Mutational analysis of a nanobody against a DUF2283 protein

The target is a bacterial DUF2283 domain-containing protein.

Target sequence: MDAISILQKSEQVSWDYDDEADVLYVSIGEPLPAVGVDIGDGMVLRYDETHNALVGLTVVGLRARLQQELNPTKG

Starting nanobody, numbered sequentially along the chain: QLQLVESGGGLVQAGGSLRLSCTASGSTELMGWFRQGPGKEREFVAYIVVNDGSPYYADSVKGRFTISRDNAKNTLYLQMNSLKSEDTAVYYCAADDGRSGAFHVWGKGTRVTVSS

Computed backbone of the complex, before any changes:
Amino acid sequence: MDAISILQKSEQVSWDYDDEADVLYVSIGEPLPAVGVDIGDGMVLRYDETHNALVGLTVVGLRARLQQELNPTKG
Amino acid sequence: QLQLVESGGGLVQAGGSLRLSCTASGSTELMGWFRQGPGKEREFVAYIVVNDGSPYYADSVKGRFTISRDNAKNTLYLQMNSLKSEDTAVYYCAADDGRSGAFHVWGKGTRVTVSS
Repeated sequence: MDAISILQKSEQVSWDYDDEADVLYVSIGEPLPAVGVDIGDGMVLRYDETHNALVGLTVVGLRARLQQELNPTKG
Repeated sequence: QLQLVESGGGLVQAGGSLRLSCTASGSTELMGWFRQGPGKEREFVAYIVVNDGSPYYADSVKGRFTISRDNAKNTLYLQMNSLKSEDTAVYYCAADDGRSGAFHVWGKGTRVTVSS
């Protein structure tokens, strides 16, 4: 996997937040078929193996993890 | 056309256990469980990436629930232990439809009711 390809692809980044499921989808460039690569912490890269390019990121539990970081029960 | 069929829901007393199953009719790379309690928005429970088998859990279920997959049977499992009334919900299986890496396909759900 060539991480340089993701860093050179600056043209088009879009966001789609599924508020009902608390899932953030980040897309880079065209919507292409990809495989999921778990990078931990509730984040899954969407990677195009054919072109060695990152095409997106799926983040689960976005609101929930923000709530964890601001956790009122620590008080 | 990918289809997901959940099973294993039911009525259980608090402190008890249930195991949910979700059978996929085709190839998928990302599978997970979500749930929707009465009067609440749907929330993430757990996912597993099929290729490497790494699980991830919502904090509310970590330590009590275990997600796993049988690749030969194309079946996703959720082992739910130490159940609480707050776990009462319809549980939905979700998956990508092939190679999308996004939760595009959803099952009909299986109801879990935890009584005190």

All structures and binding outcomes here are computer predictions, not measurements.

Step 1, Asp52Thr+Gly101Tyr in the binder, ranks better than the start and becomes the incumbent, the design on which further mutations are made. Tyr101 keeps the glycine's backbone hydrogen bond to target Thr58, packs against target Val35, Gly36, Val44 and Arg46, and hydrogen bonds to the Gly36 backbone. Thr52 makes no steady contact but removes a negative charge near target Asp38. Either added packing or reduced repulsion could contribute.

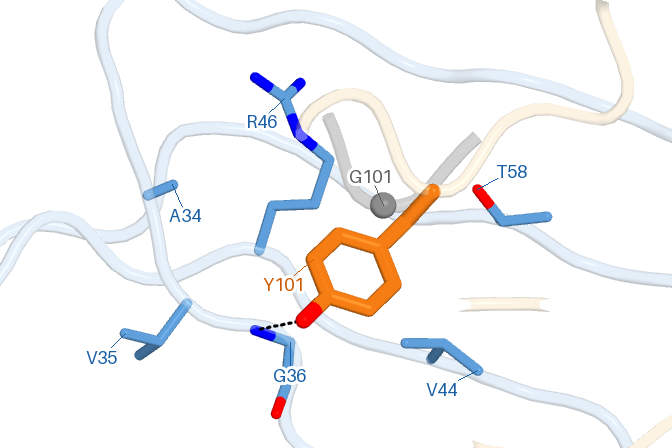
Gly101Tyr, with the old residue gray, the new one orange, and target residues including Val35, Val44 and Arg46 blue. Each close-up shows one of several predicted models, with close polar atoms joined by dashes; the description keeps to bonds found in a majority of the models.

Step 2, Arg99Thr+Ala102Pro, ranks far worse and is discarded. In the incumbent, Arg99 rests against target Pro33 and Ala102 against target Tyr25. The variant cannot be placed reliably, so its contacts offer no explanation.

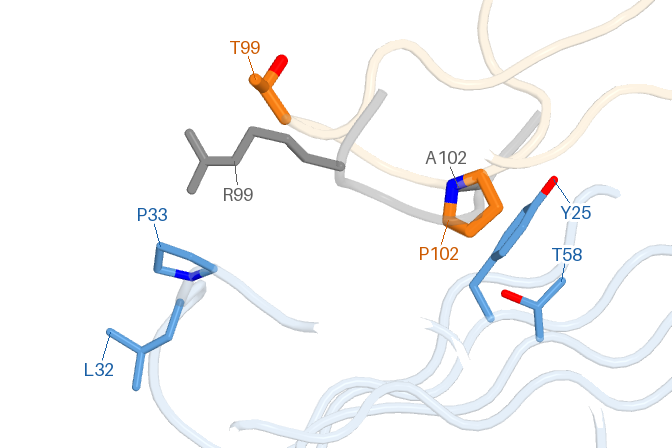
Arg99Thr+Ala102Pro laid onto the earlier pose, near target Tyr25 and Pro33.

In step 3, Tyr47Arg+Ala102Leu gives a poorer predicted binder, with an uncertain pose. Binder Tyr47 covers target Gly42, Val44 and Val60 and hydrogen bonds to the target Met43 backbone. A charged arginine probably suits this nonpolar patch poorly, although the larger leucine beside target Tyr25 may also matter.

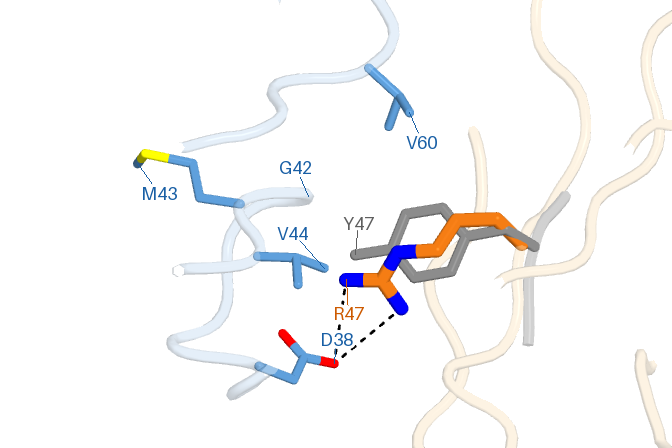
Tyr47Arg beside target Gly42, Val44 and Val60.

Ala102Pro+His104Phe comes out behind in step 4. Binder Ala102 lies against target Tyr25, while His104 has no consistent partner. With no dependable pose for the variant, the cause remains open.

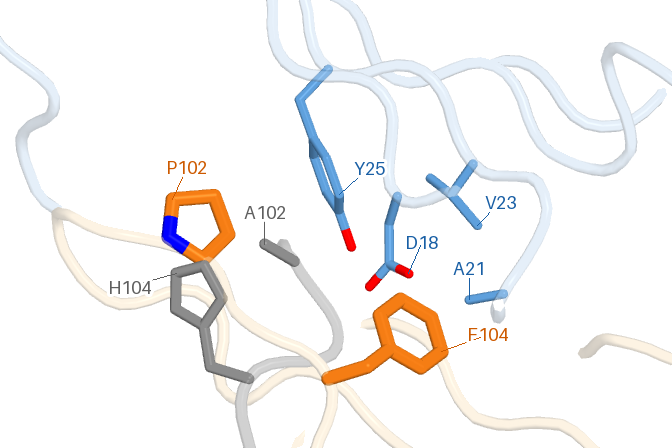
Ala102Pro+His104Phe near target Val23 and Tyr25.

Step 5, Tyr56Leu+Phe103Met, ranks far worse. It removes the binder ring that covers target Asp41, Gly42 and Val60, along with the ring that meets target Val23. No convincing pose remains, possibly because aliphatic side chains cannot reproduce these broad, flat surfaces.

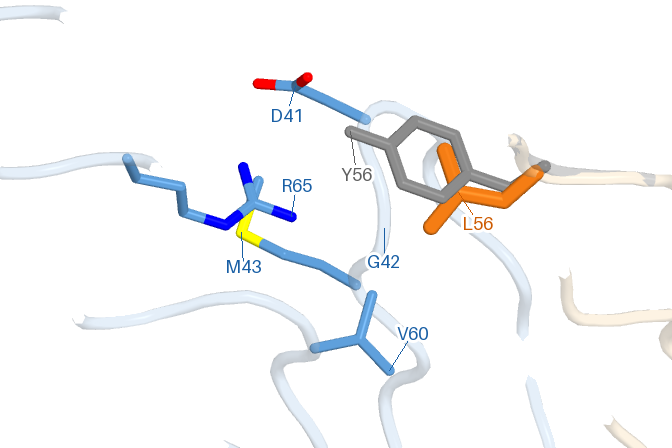
Tyr56Leu laid onto the earlier pose, by target Asp41, Gly42 and Val60.

With Arg99Thr+His104Phe, step 6 is a poorer predicted binder, and the step 1 design stays. The arginine that meets target Pro33 is again replaced, but the modelled complex is too uncertain to show what either new residue does.

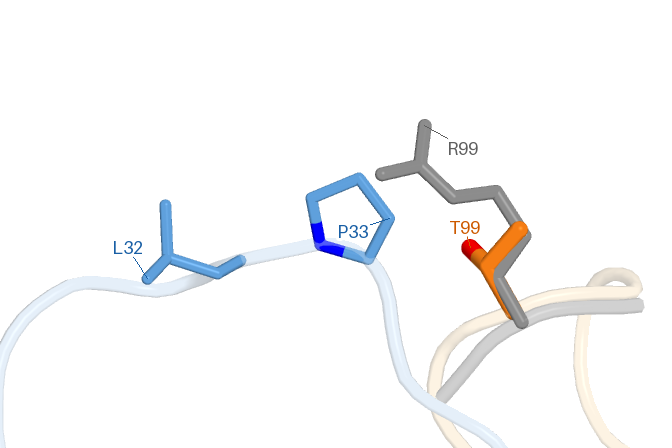
Arg99Thr laid onto the earlier pose, near target Leu32 and Pro33.

Step 7, Pro55Asn+Arg99Thr, comes out ahead and is carried forward. Asn55 grazes target Asp38, where proline had no steady contact, and Thr99 trades packing against target Pro33 for a marginal contact with target Arg46. Binder Ser54 takes over from Val49 in packing against Asp38. Since Arg99Thr fell behind in its other pairings, Asn55 may be the useful change, but it is not tested alone.

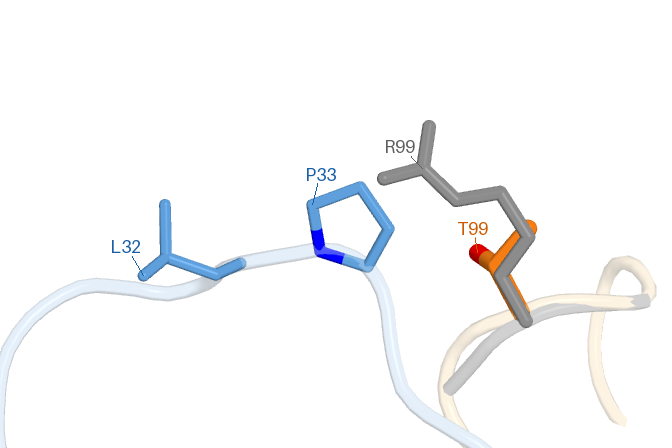
Arg99Thr beside target Leu32 and Pro33.

Step 8 repeats Ala102Pro+His104Phe, which now ranks better and joins the incumbent. Pro102 stays against target Tyr25, while Phe104 gains packing with target Val23 and Tyr25 and a hydrogen bond from its backbone to Tyr25. A nonpolar ring plausibly suits this surface. The pose shifts: binder Glu29 reaches target Val35, binder Leu30 meets target Val44 and Thr58, and binder Tyr101 leaves target Val35 and Gly36. The contrast with step 4 shows that the pair's predicted effect depends on the surrounding sequence.

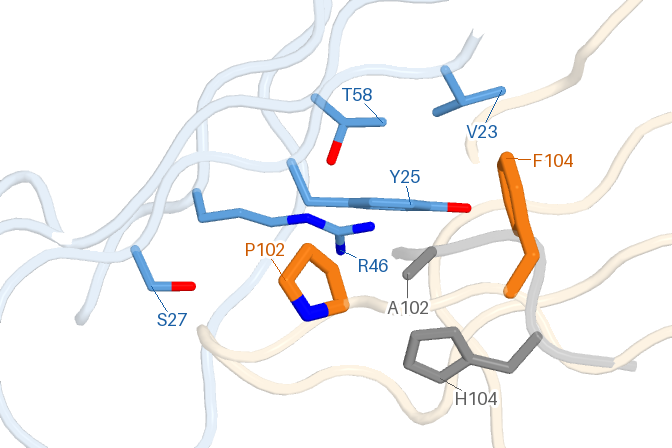
Ala102Pro+His104Phe with target Val23, Tyr25 and Arg46.

Pro102Ile+Phe103Ile falls far behind in step 9. Ile102 still meets target Tyr25, but Ile103 only brushes it, whereas Phe103 lay against both Tyr25 and target Asp16. Binder Ser100 also loses its hydrogen bonds to target Leu32. Losing the aromatic ring, the proline's rigidity or both may unsettle the loop.

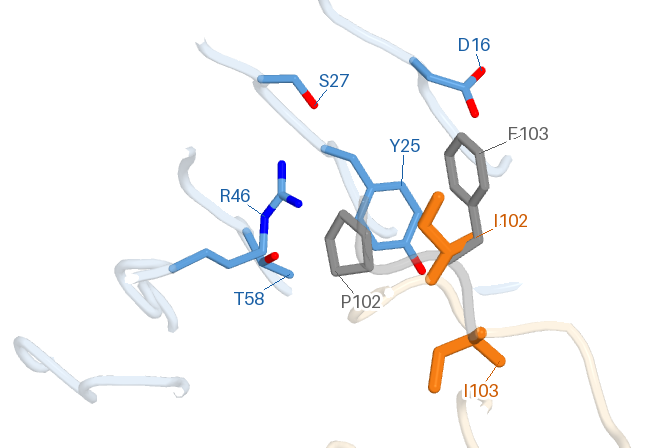
Pro102Ile+Phe103Ile near target Asp16 and Tyr25.

Step 10, Gly98Asp+Phe103Leu, is a much poorer predicted binder. The backbone hydrogen bond between Gly98 and target Ala34 disappears, and Leu103 retains target Asp16 but not Tyr25. Binder Ser100 again lets go of target Leu32. Glycine may permit a backbone shape that aspartate disfavors, and leucine, like isoleucine, does not reproduce the ring's packing.

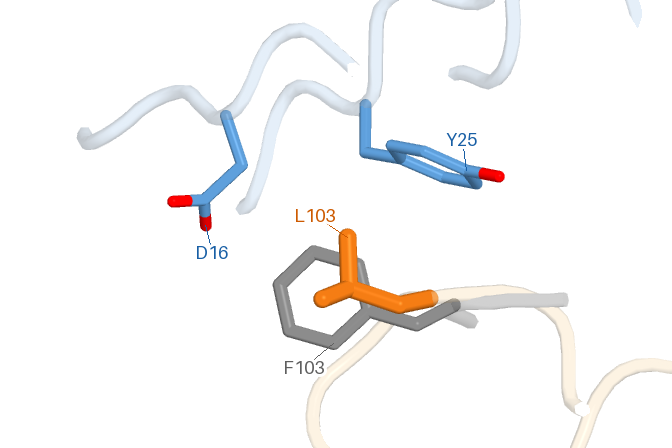
Phe103Leu beside target Asp16 and Tyr25.

In step 11, Asn51Val+Asn55His ranks far worse. Val51 gives up faint contacts with target Val35 and Gly36, His55 grazes target Asp38 as asparagine did, and binder Leu30 leaves target Thr58. These small differences do not explain so large a drop.

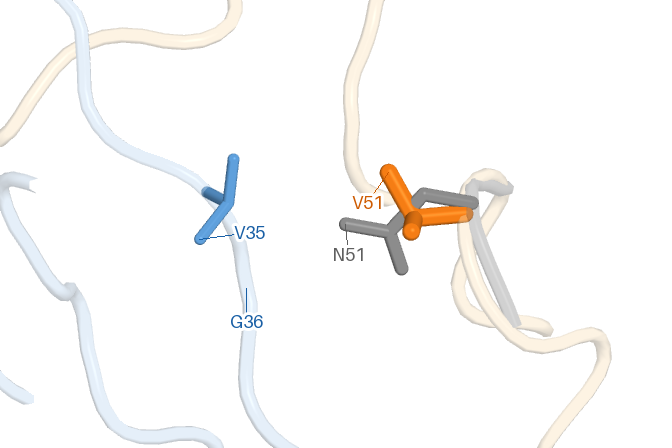
Asn51Val near target Val35 and Gly36.

Step 12, Ser54Asn+Phe104Leu, comes out far behind, without a reliable pose. Binder Ser54 hydrogen bonds to target Asp38, and Phe104 covers target Val23 and Tyr25. The longer amide may fit the aspartate less well than a hydroxyl, and leucine may cover less of the nonpolar surface.

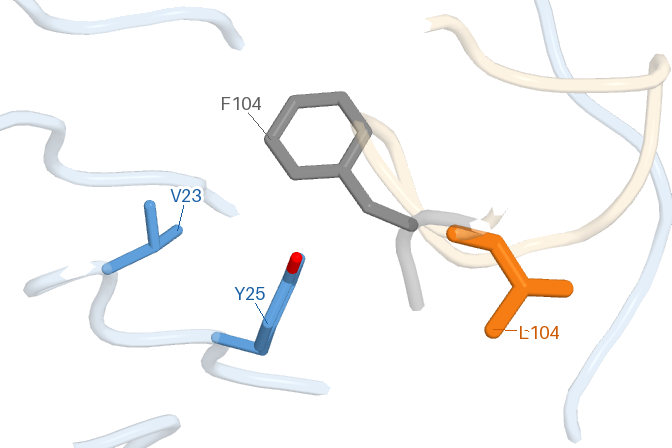
Phe104Leu beside target Val23 and Tyr25.

Leu30Asp+Tyr47Thr makes a much poorer predicted binder in step 13, and its placement is unresolved. Both original side chains lie against target Val44, and Tyr47 also hydrogen bonds to target Asp38. Putting a charge on this nonpolar patch and shortening the residue that covers it are both plausible costs.

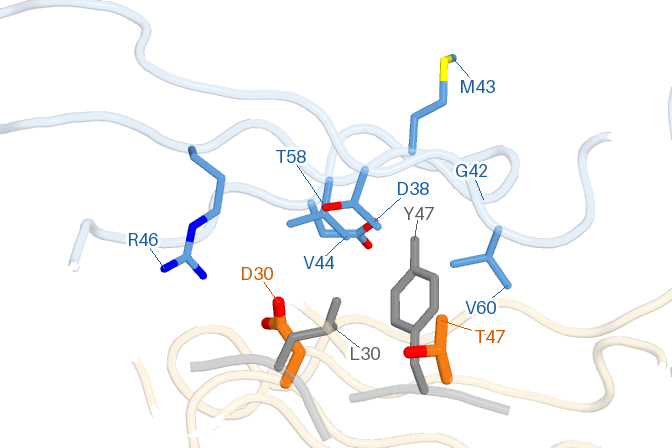
Leu30Asp+Tyr47Thr around target Asp38, Val44 and Thr58.

Step 14, Glu29Asn+Ser100Thr, ranks worse, leaving the step 8 design in place. Asn29 preserves the contact with target Val35. Ser100 hydrogen bonds to target Ser27, Glu30 and Leu32 and touches target Val55, whereas Thr100 only packs against target Pro31. The extra methyl group may disrupt this polar network, though an effect of losing the Glu29 charge cannot be excluded.

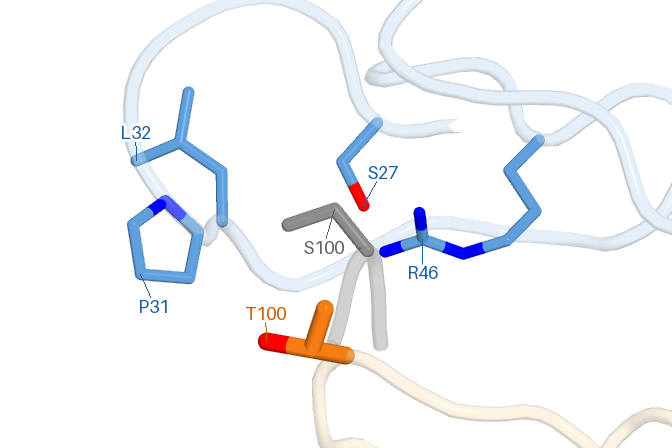
Ser100Thr near target Ser27, Pro31 and Leu32, with the old binder laid onto the new pose.

In step 15, Asn51Gly+Thr99Arg+Tyr101Pro is a better predicted binder and becomes the incumbent. Gly51 drops light contacts with target Val35 and Gly36. Arg99 only skims target Leu32 and Pro33, where threonine packed against Leu32, and Pro101 meets target Pro31 as tyrosine did. Binder Leu30 moves from target Thr58 to Arg46. The contacts do not clearly explain the gain; the adjacent prolines may hold the loop in a favorable shape.

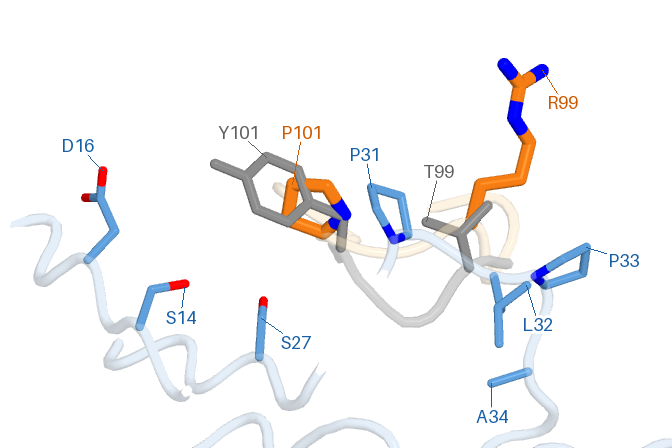
Thr99Arg+Tyr101Pro beside target Pro31, Leu32 and Pro33.

Step 16, Pro101Gly+Pro102Ala, ranks far worse. The prolines' packing against target Pro31 and Arg46 gives way to a Gly101 backbone hydrogen bond with target Thr58 and an Ala102 contact with target Tyr25. Binder Glu29 loses target Val35 and Gly36. Other contacts appear but do not compensate, consistent with a benefit from a stiffer loop.

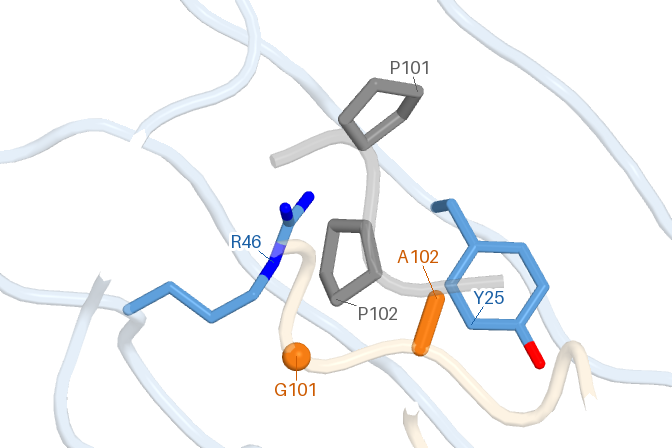
Pro101Gly+Pro102Ala near target Tyr25 and Arg46, with the old binder laid onto the new pose.

Thr52Ser+Asn55Pro comes out far behind in step 17, with no trustworthy pose. Binder Thr52 has no steady partner and Asn55 only grazes target Asp38, so direct contacts explain little. Together with step 7, this suggests that proline at 55 constrains the backbone unfavorably, although neither step isolates it.

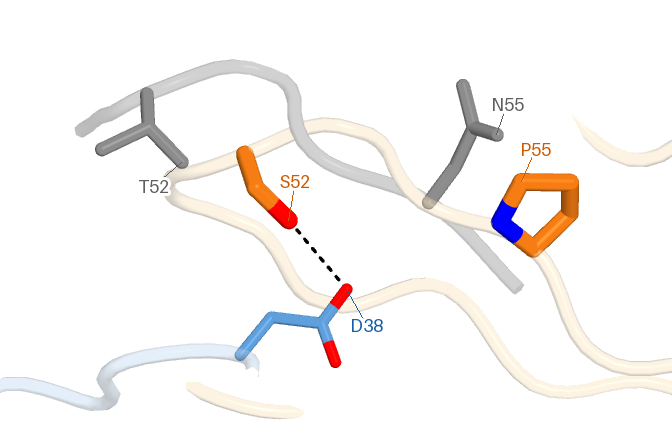
Thr52Ser+Asn55Pro near target Asp38.

Step 18, Glu29Gln+Val49Tyr+Gly98Asp, is a much poorer predicted binder and cannot be positioned with confidence. In the incumbent, Glu29 engages target Val35 and Gly36, Val49 lightly touches target Gly36 and Asp38, and Gly98 pairs with the target Ala34 backbone. Tyrosine may crowd the interface, and Asp98 may break the backbone pairing, which was also lost in step 10.

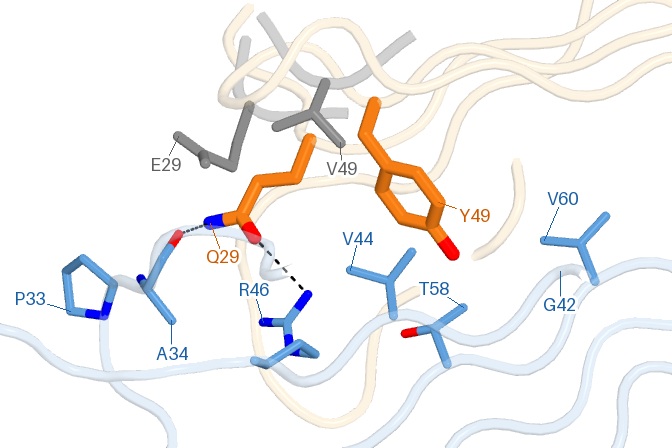
Glu29Gln+Val49Tyr with target Ala34, Val44 and Arg46.

The best design overall is that of step 15, which ranks far better than the start and has a confidently predicted interface. Its net mutations are Asn51Gly+Asp52Thr+Pro55Asn+Gly101Pro+Ala102Pro+His104Phe.

Final sequence: QLQLVESGGGLVQAGGSLRLSCTASGSTELMGWFRQGPGKEREFVAYIVVGTGSNYYADSVKGRFTISRDNAKNTLYLQMNSLKSEDTAVYYCAADDGRSPPFFVWGKGTRVTVSS

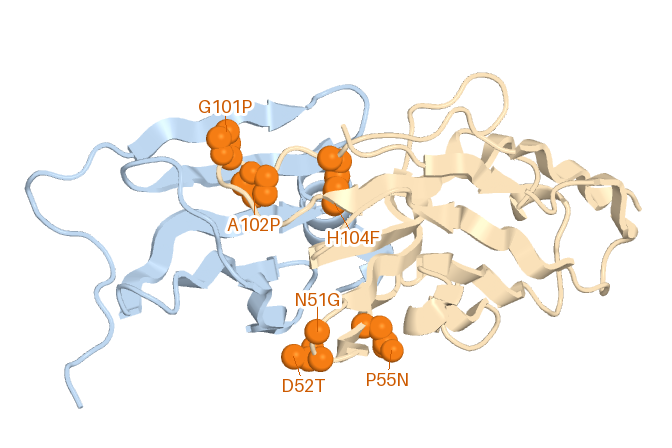
The final complex, with the target pale blue, the binder pale orange and side chains that differ from the start as orange spheres.

Against this target, the predictions favor aromatic and nonpolar cover for the exposed strands. Binder Phe103 and Phe104 lie on target Tyr25 and its neighbors Asp16 and Val23, binder Leu30 and Tyr47 cover target Val44, and binder Tyr56 meets the adjoining target loop at Asp41 and Gly42. Polar contacts complement this packing: hydroxyls at binder 47 and 54 engage target Asp38, while binder Gly98 and Ser100 pair with the backbone of target Ala34 and Leu32. Binder Glu41, Arg42 and Asp96 form modelled salt bridges with target Arg63, Glu20 and Arg46, respectively, though no step tests them.

The predictions also favor prolines at binder 101 and 102 and asparagine at 55. They disfavor aliphatic replacements for the interface rings, charges at 30, 47 or 98, and larger residues in place of the serines at 54 and 100. Each preference is inferred from combined mutations, and a pair that ranks worse in one background can rank better in another.